The target is a limonene-1,2-epoxide hydrolase domain-containing protein from Mycobacteroides.

Target sequence: MVTAGSPTTLDAGAIVTRFLEAVQNDDIDFARDVLDENIVYQNVGLPTIRGKQAVLRLFGALENTSFGFEVDIHRTTTNGYTVMNERHDALIFGPLRTQFWVCGVFEVSERGTITLWRDYFDFAAVSRAFLRGLVGIVVPSLRARF

Starting minibinder sequence: SKKGHFLKVFFENLENLMDEIEDPDDLEELTQAIRDTLFAIMYIKDEEVLEKAEKRVLEVIEKIANSL

The predicted pose of the binder on its target:
Amino acid sequence: MVTAGSPTTLDAGAIVTRFLEAVQNDDIDFARDVLDENIVYQNVGLPTIRGKQAVLRLFGALENTSFGFEVDIHRTTTNGYTVMNERHDALIFGPLRTQFWVCGVFEVSERGTITLWRDYFDFAAVSRAFLRGLVGIVVPSLRARF
Amino acid sequence: SKKGHFLKVFFENLENLMDEIEDPDDLEELTQAIRDTLFAIMYIKDEEVLEKAEKRVLEVIEKIANSL
């Protein structure tokens, strides 16, 4: 039975936004708290990553000063426990900044844990963003920024 | 008129550059190098692996440019 209009005491959109900000700010403790044990992490066109420990290992690398993650969220919409956002992500490795447009779909459990994080992006756009990042190492004025 | 010129032209005309690659083996090689780099950026996050993948993309681009 689908329960239309089920009340939710959780703000799933806020949970997702705080999670992305925690990844950006290298707040691993908060990320550990909000990730579901069985999270599904997907980047369309790449292999699926399953499980909290696998995702935490992936983002634990951000404690390395060579790697960073920045996010610029443009809009968020929430329907119950499903969250979608439109944003730009920047994947940072030293002087290399790869900045690209992303639409994300998230599911949040009734306990407030993220069970799905799926990012949609255009391969050609990400490829161009990467090549711009390489150029930006040599020509800083061409480096992307929010 | 070498790598710097190529990168400037590439940045300014990215869609057109990919369309100018006529050899399907060259296009597949470049596509695979880019895919490997995106995988390294997103899933491996290892400095040595990423730098190697970056070099490979540049090598394939230079190879293709030299064959034009």
């Amino acid at each position: 039975m689908v329960t239309a209009g089920s009340p939710t005491t959780l703000d799933a959109g806020a949970i997702v936004t705080r999670f992305l900000e925690a990844v950006q700010n290298d707040d691993i403790d908060f990320a550990r708290d909000v990730l579901d044990e069985n999270i599904v992490y997907q980047n369309v066109g790449l292999p699926t990553i399953r499980g909290k420990q696998a995702v935490l290992r992936l983002f634990g690398a951000l404690e390395n000063t060579s790697f960073g993650f920045e996010v610029d969220i443009h809009r968020t919409t929430t329907n119950g426990y499903t969250v979608m956002n439109e944003r730009h992500d920047a994947l940072i490795f030293g002087p290399l900044r790869t900045q690209f447009w992303v639409c994300g779909v998230f599911e949040v459990s009734e306990r407030g844990t993220i069970t799905l994080w799926r990012d949609y992006f255009d391969f050609a756009a990400v490829s161009r963003a990467f090549l711009r990042g390489l150029v930006g190492i040599v020509v800083p004025s061409l480096r992307a920024r929010f | 008129s070498k790598k710097g010129h190529f990168l400037k032209v590439f940045f300014e005309n990215l869609e057109n550059l990919m369309d100018e690659i006529e050899d399907p083996d060259d296009l597949e090689e470049l596509t695979q190098a880019i895919r490997d780099t995106l995988f390294a950026i997103m899933y491996i996050k290892d400095e040595e692996v990423l730098e190697k993948a970056e070099k490979r993309v540049l090598e394939v681009i230079e190879k293709i440019a030299n064959s034009l």

Every structure and every effect on binding described here comes from computation, not experiment.

## Mutant 1

Would M18→L, in the binder's helix 2, be expected to weaken binding relative to the starting sequence?

Yes, predicted binding is weaker. Leucine is hydrophobic like methionine, but branched and less flexible. Neither design can be placed reliably on the target, so contacts cannot explain the difference. The start remains the parent sequence, the best design so far and the one edited next.

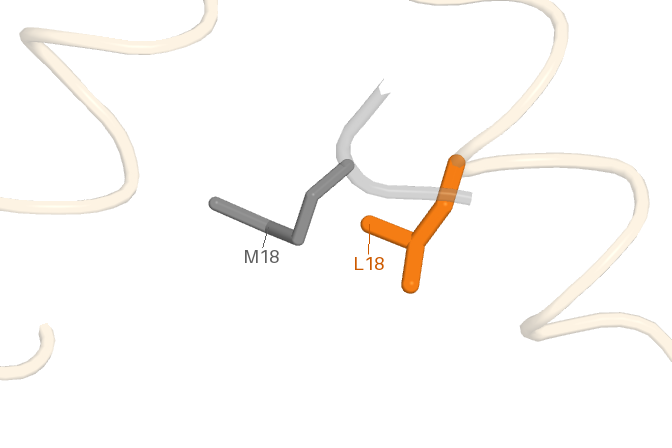
M18→L, with the old side chain gray and the new one orange; target residues, blue in other close-ups, are too distant to be drawn. Each close-up shows one of several predicted models, with close polar atoms joined by dashes; only those that persist from model to model count as bonds in the text.

## Mutant 2

Is the I41→V mutant predicted to bind more tightly than the parent sequence?

No, less tightly. The edit trims one carbon from a hydrophobic side chain in helix 3. With no dependable model of either complex, the cause stays open, and I41 is retained.

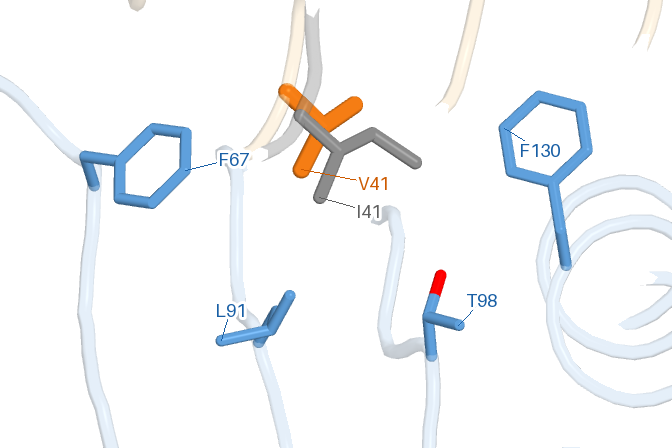
I41→V with target residues F67, L91, T98 and F130.

## Mutant 3

Does N16→K/T37→V/L50→V enhance predicted affinity over the parent sequence?

No, predicted affinity is diminished. The edits add a positive charge to helix 2, remove a hydroxyl from helix 3 and shorten a side chain in helix 4. The binder's placement is still uncertain, and no single edit can be blamed. The set is dropped.

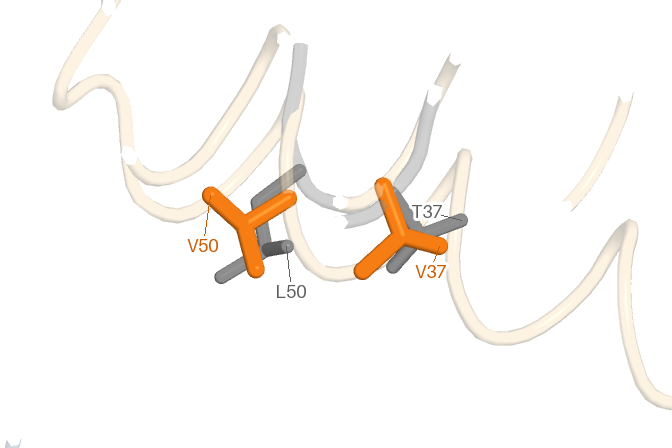
L50→V and T37→V, with the old binder laid onto the new pose and no target residue near enough to draw.

## Mutant 4

Would T31→Y, in helix 3, make the binder better?

Probably not; predicted binding looks unchanged. A large aromatic side chain replaces a small polar one, yet the binder still lacks a well-defined position on the target. The parent sequence keeps T31.

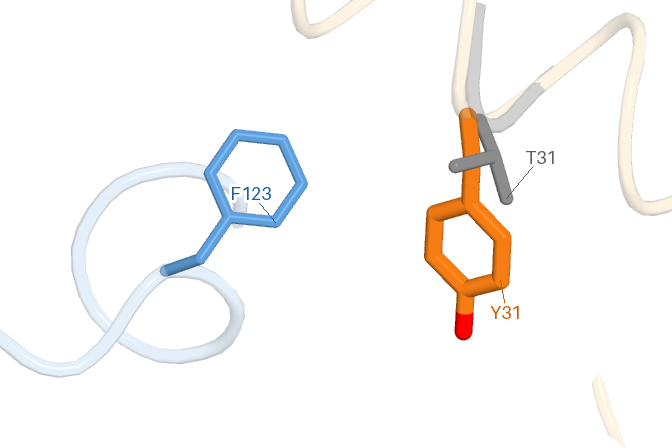
T31→Y with target residue F123.

## Mutant 5

Where does the T37→L mutant land relative to the parent sequence?

Below it in the predictions, so threonine stays. Leucine makes this helix 3 position larger and more hydrophobic, but neither complex is modelled well enough to show why that hurts.

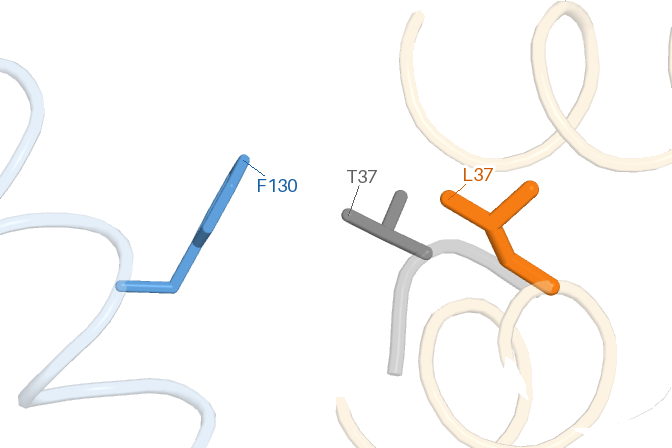
T37→L with target residue F130.

## Mutant 6

Would the L38→H/M42→L/Y43→V mutant be expected to bind less well than the parent sequence?

Yes, it is predicted to bind less well and is set aside. Helix 3 receives a polar histidine, trades a flexible methionine for leucine and loses a tyrosine ring. Their separate effects are unknown, and there are no trustworthy contacts to compare.

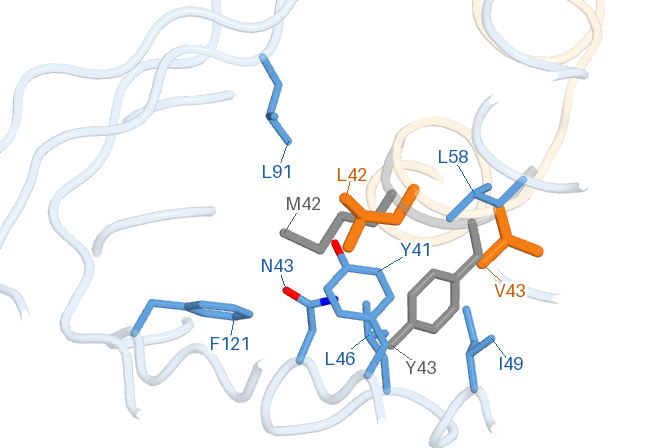
M42→L and Y43→V among target residues including N43, L46, I49 and L91.

## Mutant 7

Is the binder predicted to hold the target more tightly with F10→L in helix 1?

Yes, modelled binding is tighter than for the parent sequence. The binder now takes a well-defined position, with L10 resting against target V135. Leucine may fit this hydrophobic spot more easily than a rigid phenyl ring, though the old contacts are unknown. This mutant becomes the parent sequence.

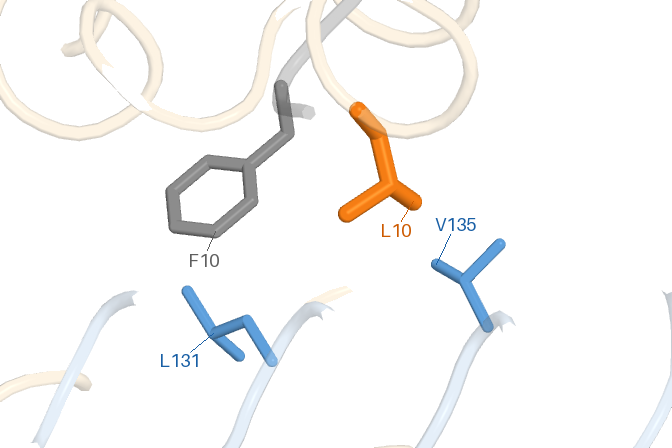
F10→L with target residues L131 and V135.

## Mutant 8

Does the T37→N mutant show enhanced predicted affinity over the parent sequence?

No, computed affinity falls, and the edit is dropped. Binder T37 lies against target F130, whereas the mutant has no reliable placement. Asparagine may be too polar for that ring. Since hydrophobic leucine also fared worse in the starting sequence, threonine's compact, branched shape may matter more than polarity alone.

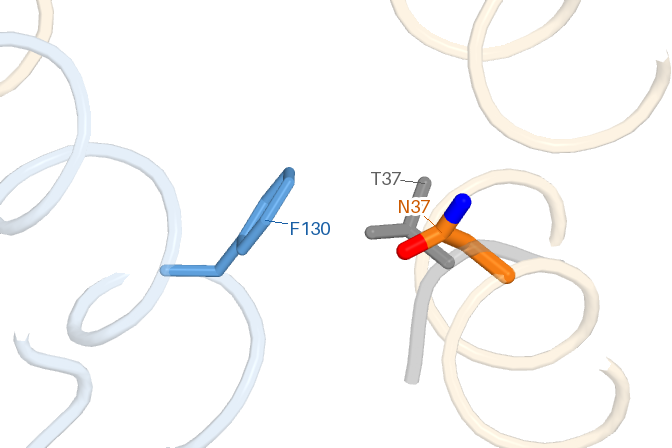
T37→N with target residue F130.

## Mutant 9

Would Y43→A, in helix 3, improve the binder?

Probably not; predicted binding looks far worse. Binder Y43 nestles against target L46, P47 and I49 and forms hydrogen bonds to target N43 and the backbone of P47. Alanine has neither the ring nor the hydroxyl, which probably explains why the modelled complex becomes uncertain. Y43 stays.

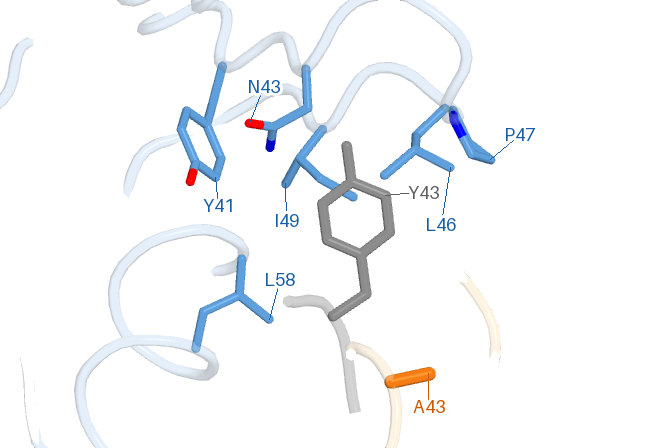
Y43→A, laid onto the parent's pose, with target residues including N43, L46, P47 and I49.

## Mutant 10

Where does I41→Q place the binder relative to the parent sequence?

On par in predicted binding. Binder I41 makes hydrophobic contact with target L91 and F130, while glutamine instead forms a hydrogen bond to T98 on a target strand. That bond may offset the lost packing, a compensation the earlier valine could not offer. The parent sequence is unchanged.

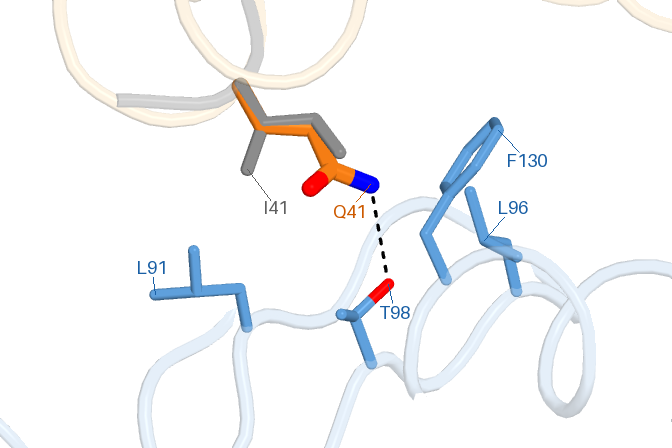
I41→Q with target residues L91, L96, T98 and F130.

## Mutant 11

Would the F39→I mutant be expected to bind less well than the parent sequence?

No, it is predicted to bind about as well. Either side chain reaches from helix 3 to P47 in a target loop, and the mutant adds a contact between binder M42 and target F100. An aromatic ring seems unnecessary here, but without a gain, F39 is retained.

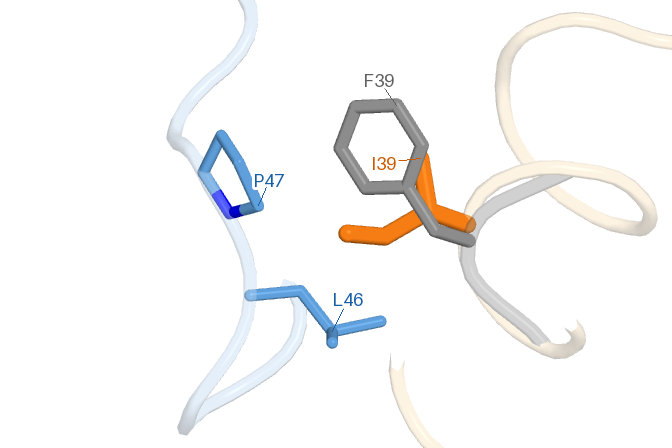
F39→I with target residues L46 and P47.

## Mutant 12

Is the R35→P mutant predicted to bind more tightly than the parent sequence?

No, predicted binding is far weaker. Binder R35 leans on target F123, and with proline the binder's position becomes unclear. Proline lacks the backbone amide hydrogen needed inside a helix, so it may distort helix 3 as well as remove that contact. The edit is discarded.

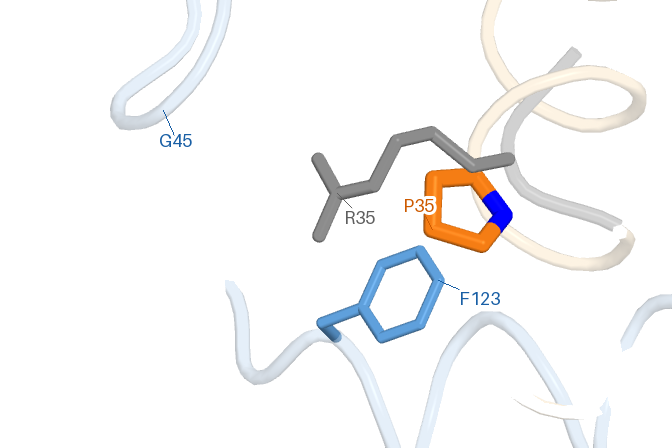
R35→P, laid onto the parent's pose, with target residues G45 and F123.

## Mutant 13

Does L10→M/T37→V/Y43→M raise predicted affinity above that of the parent sequence?

No, predicted affinity is greatly diminished, and the edits are dropped. Each alters an interface residue: L10 meets target V135, T37 meets target F130, and Y43 engages the target around N43 and P47. The mutant has no dependable docking arrangement. Given Y43→A, losing tyrosine is a plausible contributor, but its share cannot be isolated.

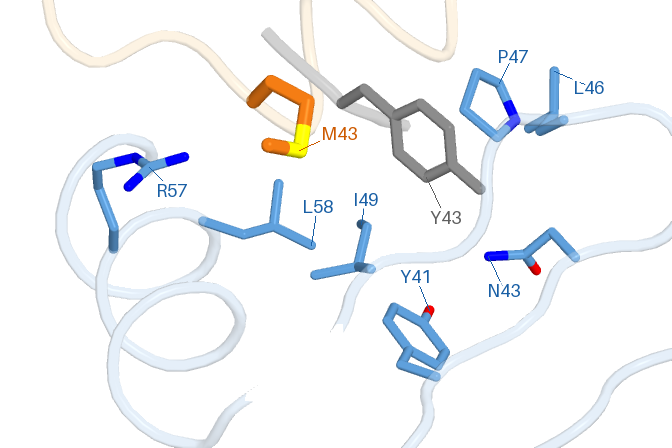
Y43→M with target residues including N43, L46, P47 and I49.

## Mutant 14

Would L50→E, in helix 4, make the binder better?

Probably not; it looks far worse in the predictions. Binder L50 sits against target F93, and the glutamate mutant cannot be placed with confidence. Burying a negative charge beside a nonpolar ring is costly and may account for the decline. The parent sequence keeps L50.

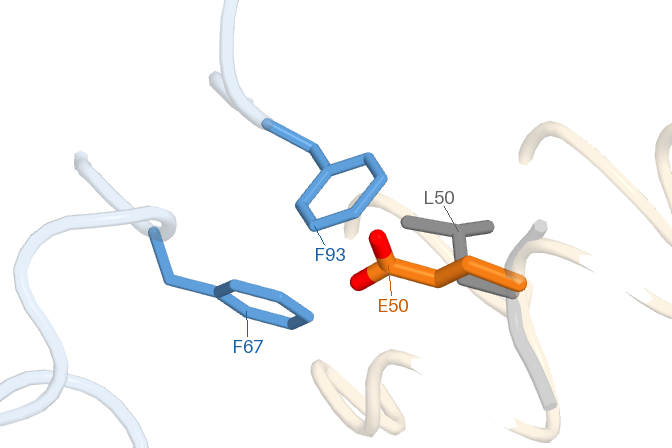
L50→E, laid onto the parent's pose, with target residues F67 and F93.

## Mutant 15

Where does the K45→L mutant rank against the parent sequence?

Below it in predicted binding, so lysine stays. Binder K45, in the loop between helices 3 and 4, touches target A61 and F67; with leucine, the complex is poorly defined. Lysine may suit the site because its long carbon chain can pack while its charged tip stays in water.

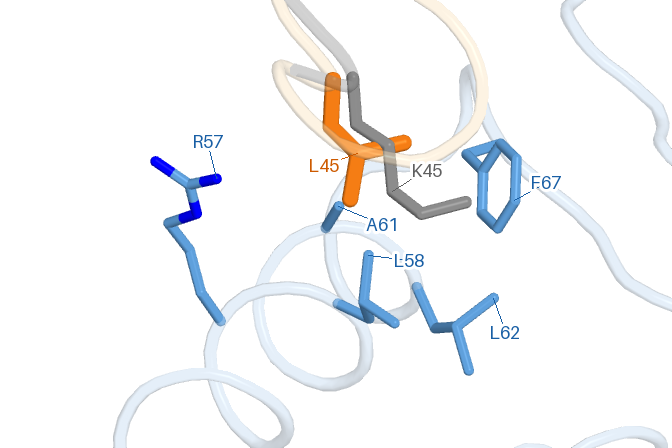
K45→L with target residues R57, L58, A61, L62 and F67.

## Mutant 16

Would the L14→P mutant be expected to bind less well than the parent sequence?

No, it is predicted to bind far better and becomes the parent sequence. Binder L14 contacts target L131 and R132; proline keeps these and also reaches V135 and L142. Elsewhere, binder M18 now meets target L131 and binder D19 forms a salt bridge with target R128, although binder E54 loses contact with target F130.

Unlike position 35, position 14 lies at the beginning of its helix, helix 2, where proline is generally well tolerated. Its rigid ring may help set that helix against the target.

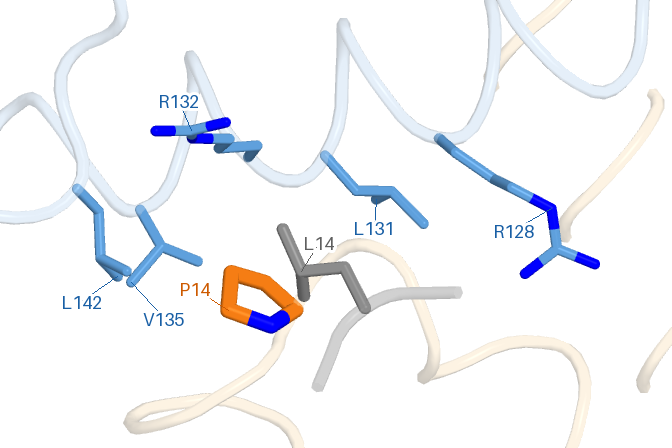
L14→P with target residues R128, L131, R132, V135 and L142.

## Mutant 17

Is M18→L predicted to tighten binding when made in this parent sequence?

No, modelled binding is about as tight as before. Methionine and leucine both rest on target L131, so either seems adequate, and M18 stays. The same edit was unfavorable in the starting sequence, showing that an edit's effect depends on the rest of the binder.

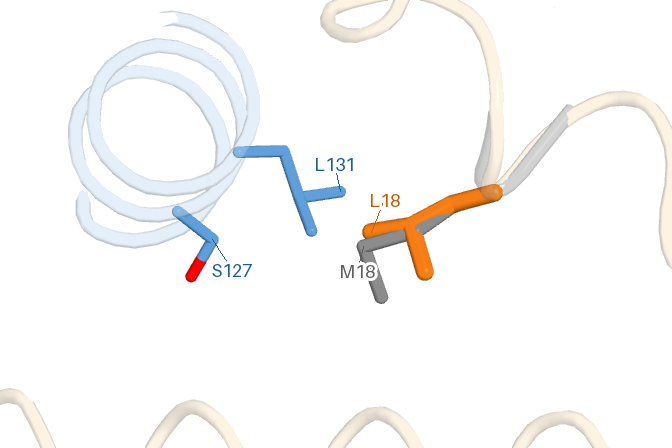
M18→L with target residues S127 and L131.

## Mutant 18

Does the M18→L/T31→L/L50→V mutant show enhanced predicted affinity over the parent sequence?

Yes, predicted affinity is enhanced, and all three edits are carried forward. Binder L18 keeps the contact with target L131, and V50 keeps those with target F67 and F93. L31 grazes target F123 and S127, where threonine made no consistent contact. Binder L17 also gains target L131, binder M42 gains target N43, and binder I41 shifts from target L91 and F130 to F93.

The gain may reflect a small resettling of the interface. M18→L alone made little difference, but neither of the other edits is tested singly, so the credit belongs to the combination.

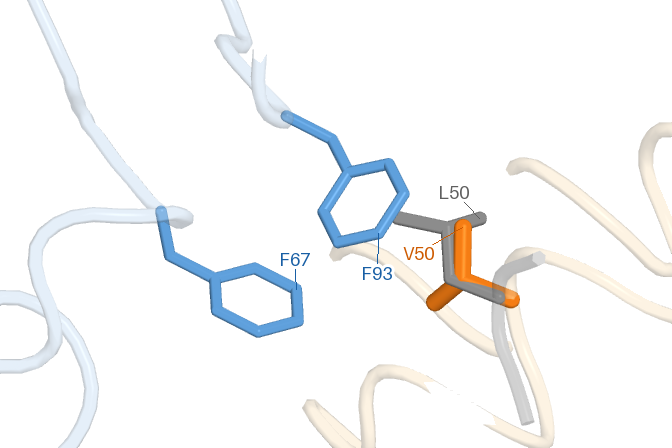
L50→V with target residues F67 and F93.

## Mutant 19

Would E12→K/E15→D/L17→K, spanning helices 1 and 2, make the binder better?

Probably not; predicted binding looks far worse, and the edits are dropped. Binder E15 lies along target R128 and R132, with a backbone hydrogen bond to the former and a salt bridge to the latter. The shorter aspartate only brushes R128. K17 gives up leucine's packing against target L131, and K12 loses a glancing contact with target L142.

Binder P14 also parts from target L131, R132 and V135. New contacts, from binder F11 to target V135 and from binder R35 to the backbone of target G45, do not make up the loss. Added positive charge near the target's arginines may compound the lost packing, though the edits cannot be judged separately.

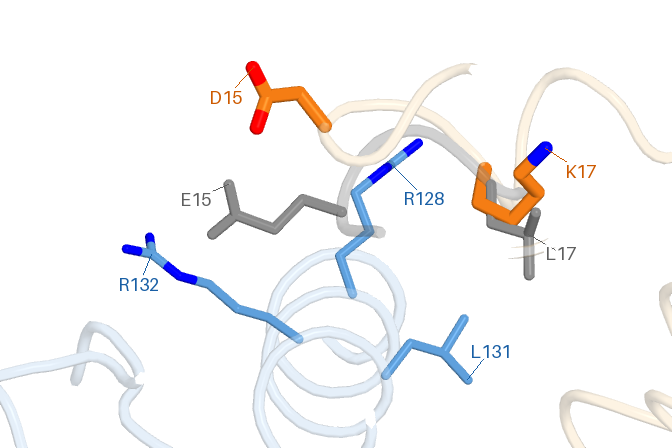
E15→D and L17→K with target residues R128, L131 and R132.

## What the target wants

The best design overall is mutant 18. It differs from the start by F10→L/L14→P/M18→L/T31→L/L50→V and is predicted to bind far better.

Final sequence: SKKGHFLKVLFENPENLLDEIEDPDDLEELLQAIRDTLFAIMYIKDEEVVEKAEKRVLEVIEKIANSL

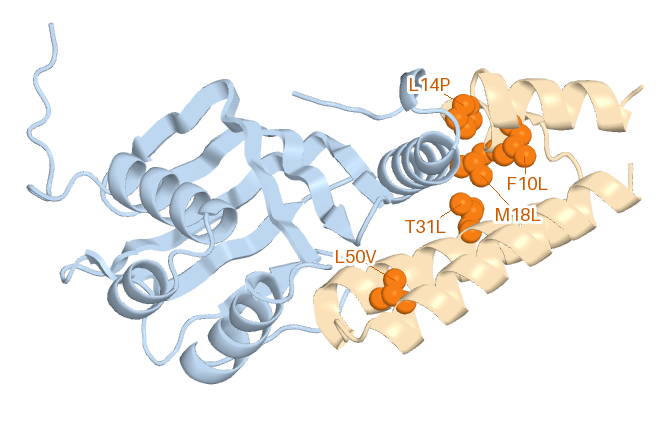
The whole final complex, with the target pale blue, the binder pale orange and side chains that differ from the start as orange spheres.

The predictions favor a largely hydrophobic binding face with a few well-placed polar groups. Against the target helix bearing L131 and V135, they favor leucine at binder position 10, proline at 14 and nonpolar side chains at 17 and 18. Acidic E15 and D19 pair with target R132 and R128, respectively. Binder I34, L38, V57 and the compact T37 gather around target F130.

At the target loop around P47, the predictions favor binder Y43, which both packs and forms hydrogen bonds. Target F67 and F93 suit a nonpolar residue at binder position 50, with lysine nearby at 45. There is more freedom at position 39, which accepts phenylalanine or isoleucine, and at 41, which accepts isoleucine or glutamine.

The predictions argue against removing the tyrosine at 43, putting proline inside helix 3, placing glutamate at 50, replacing T37 with leucine or asparagine, or swapping K45 for leucine. They also disfavor shortening E15 while adding lysines near the target's arginines.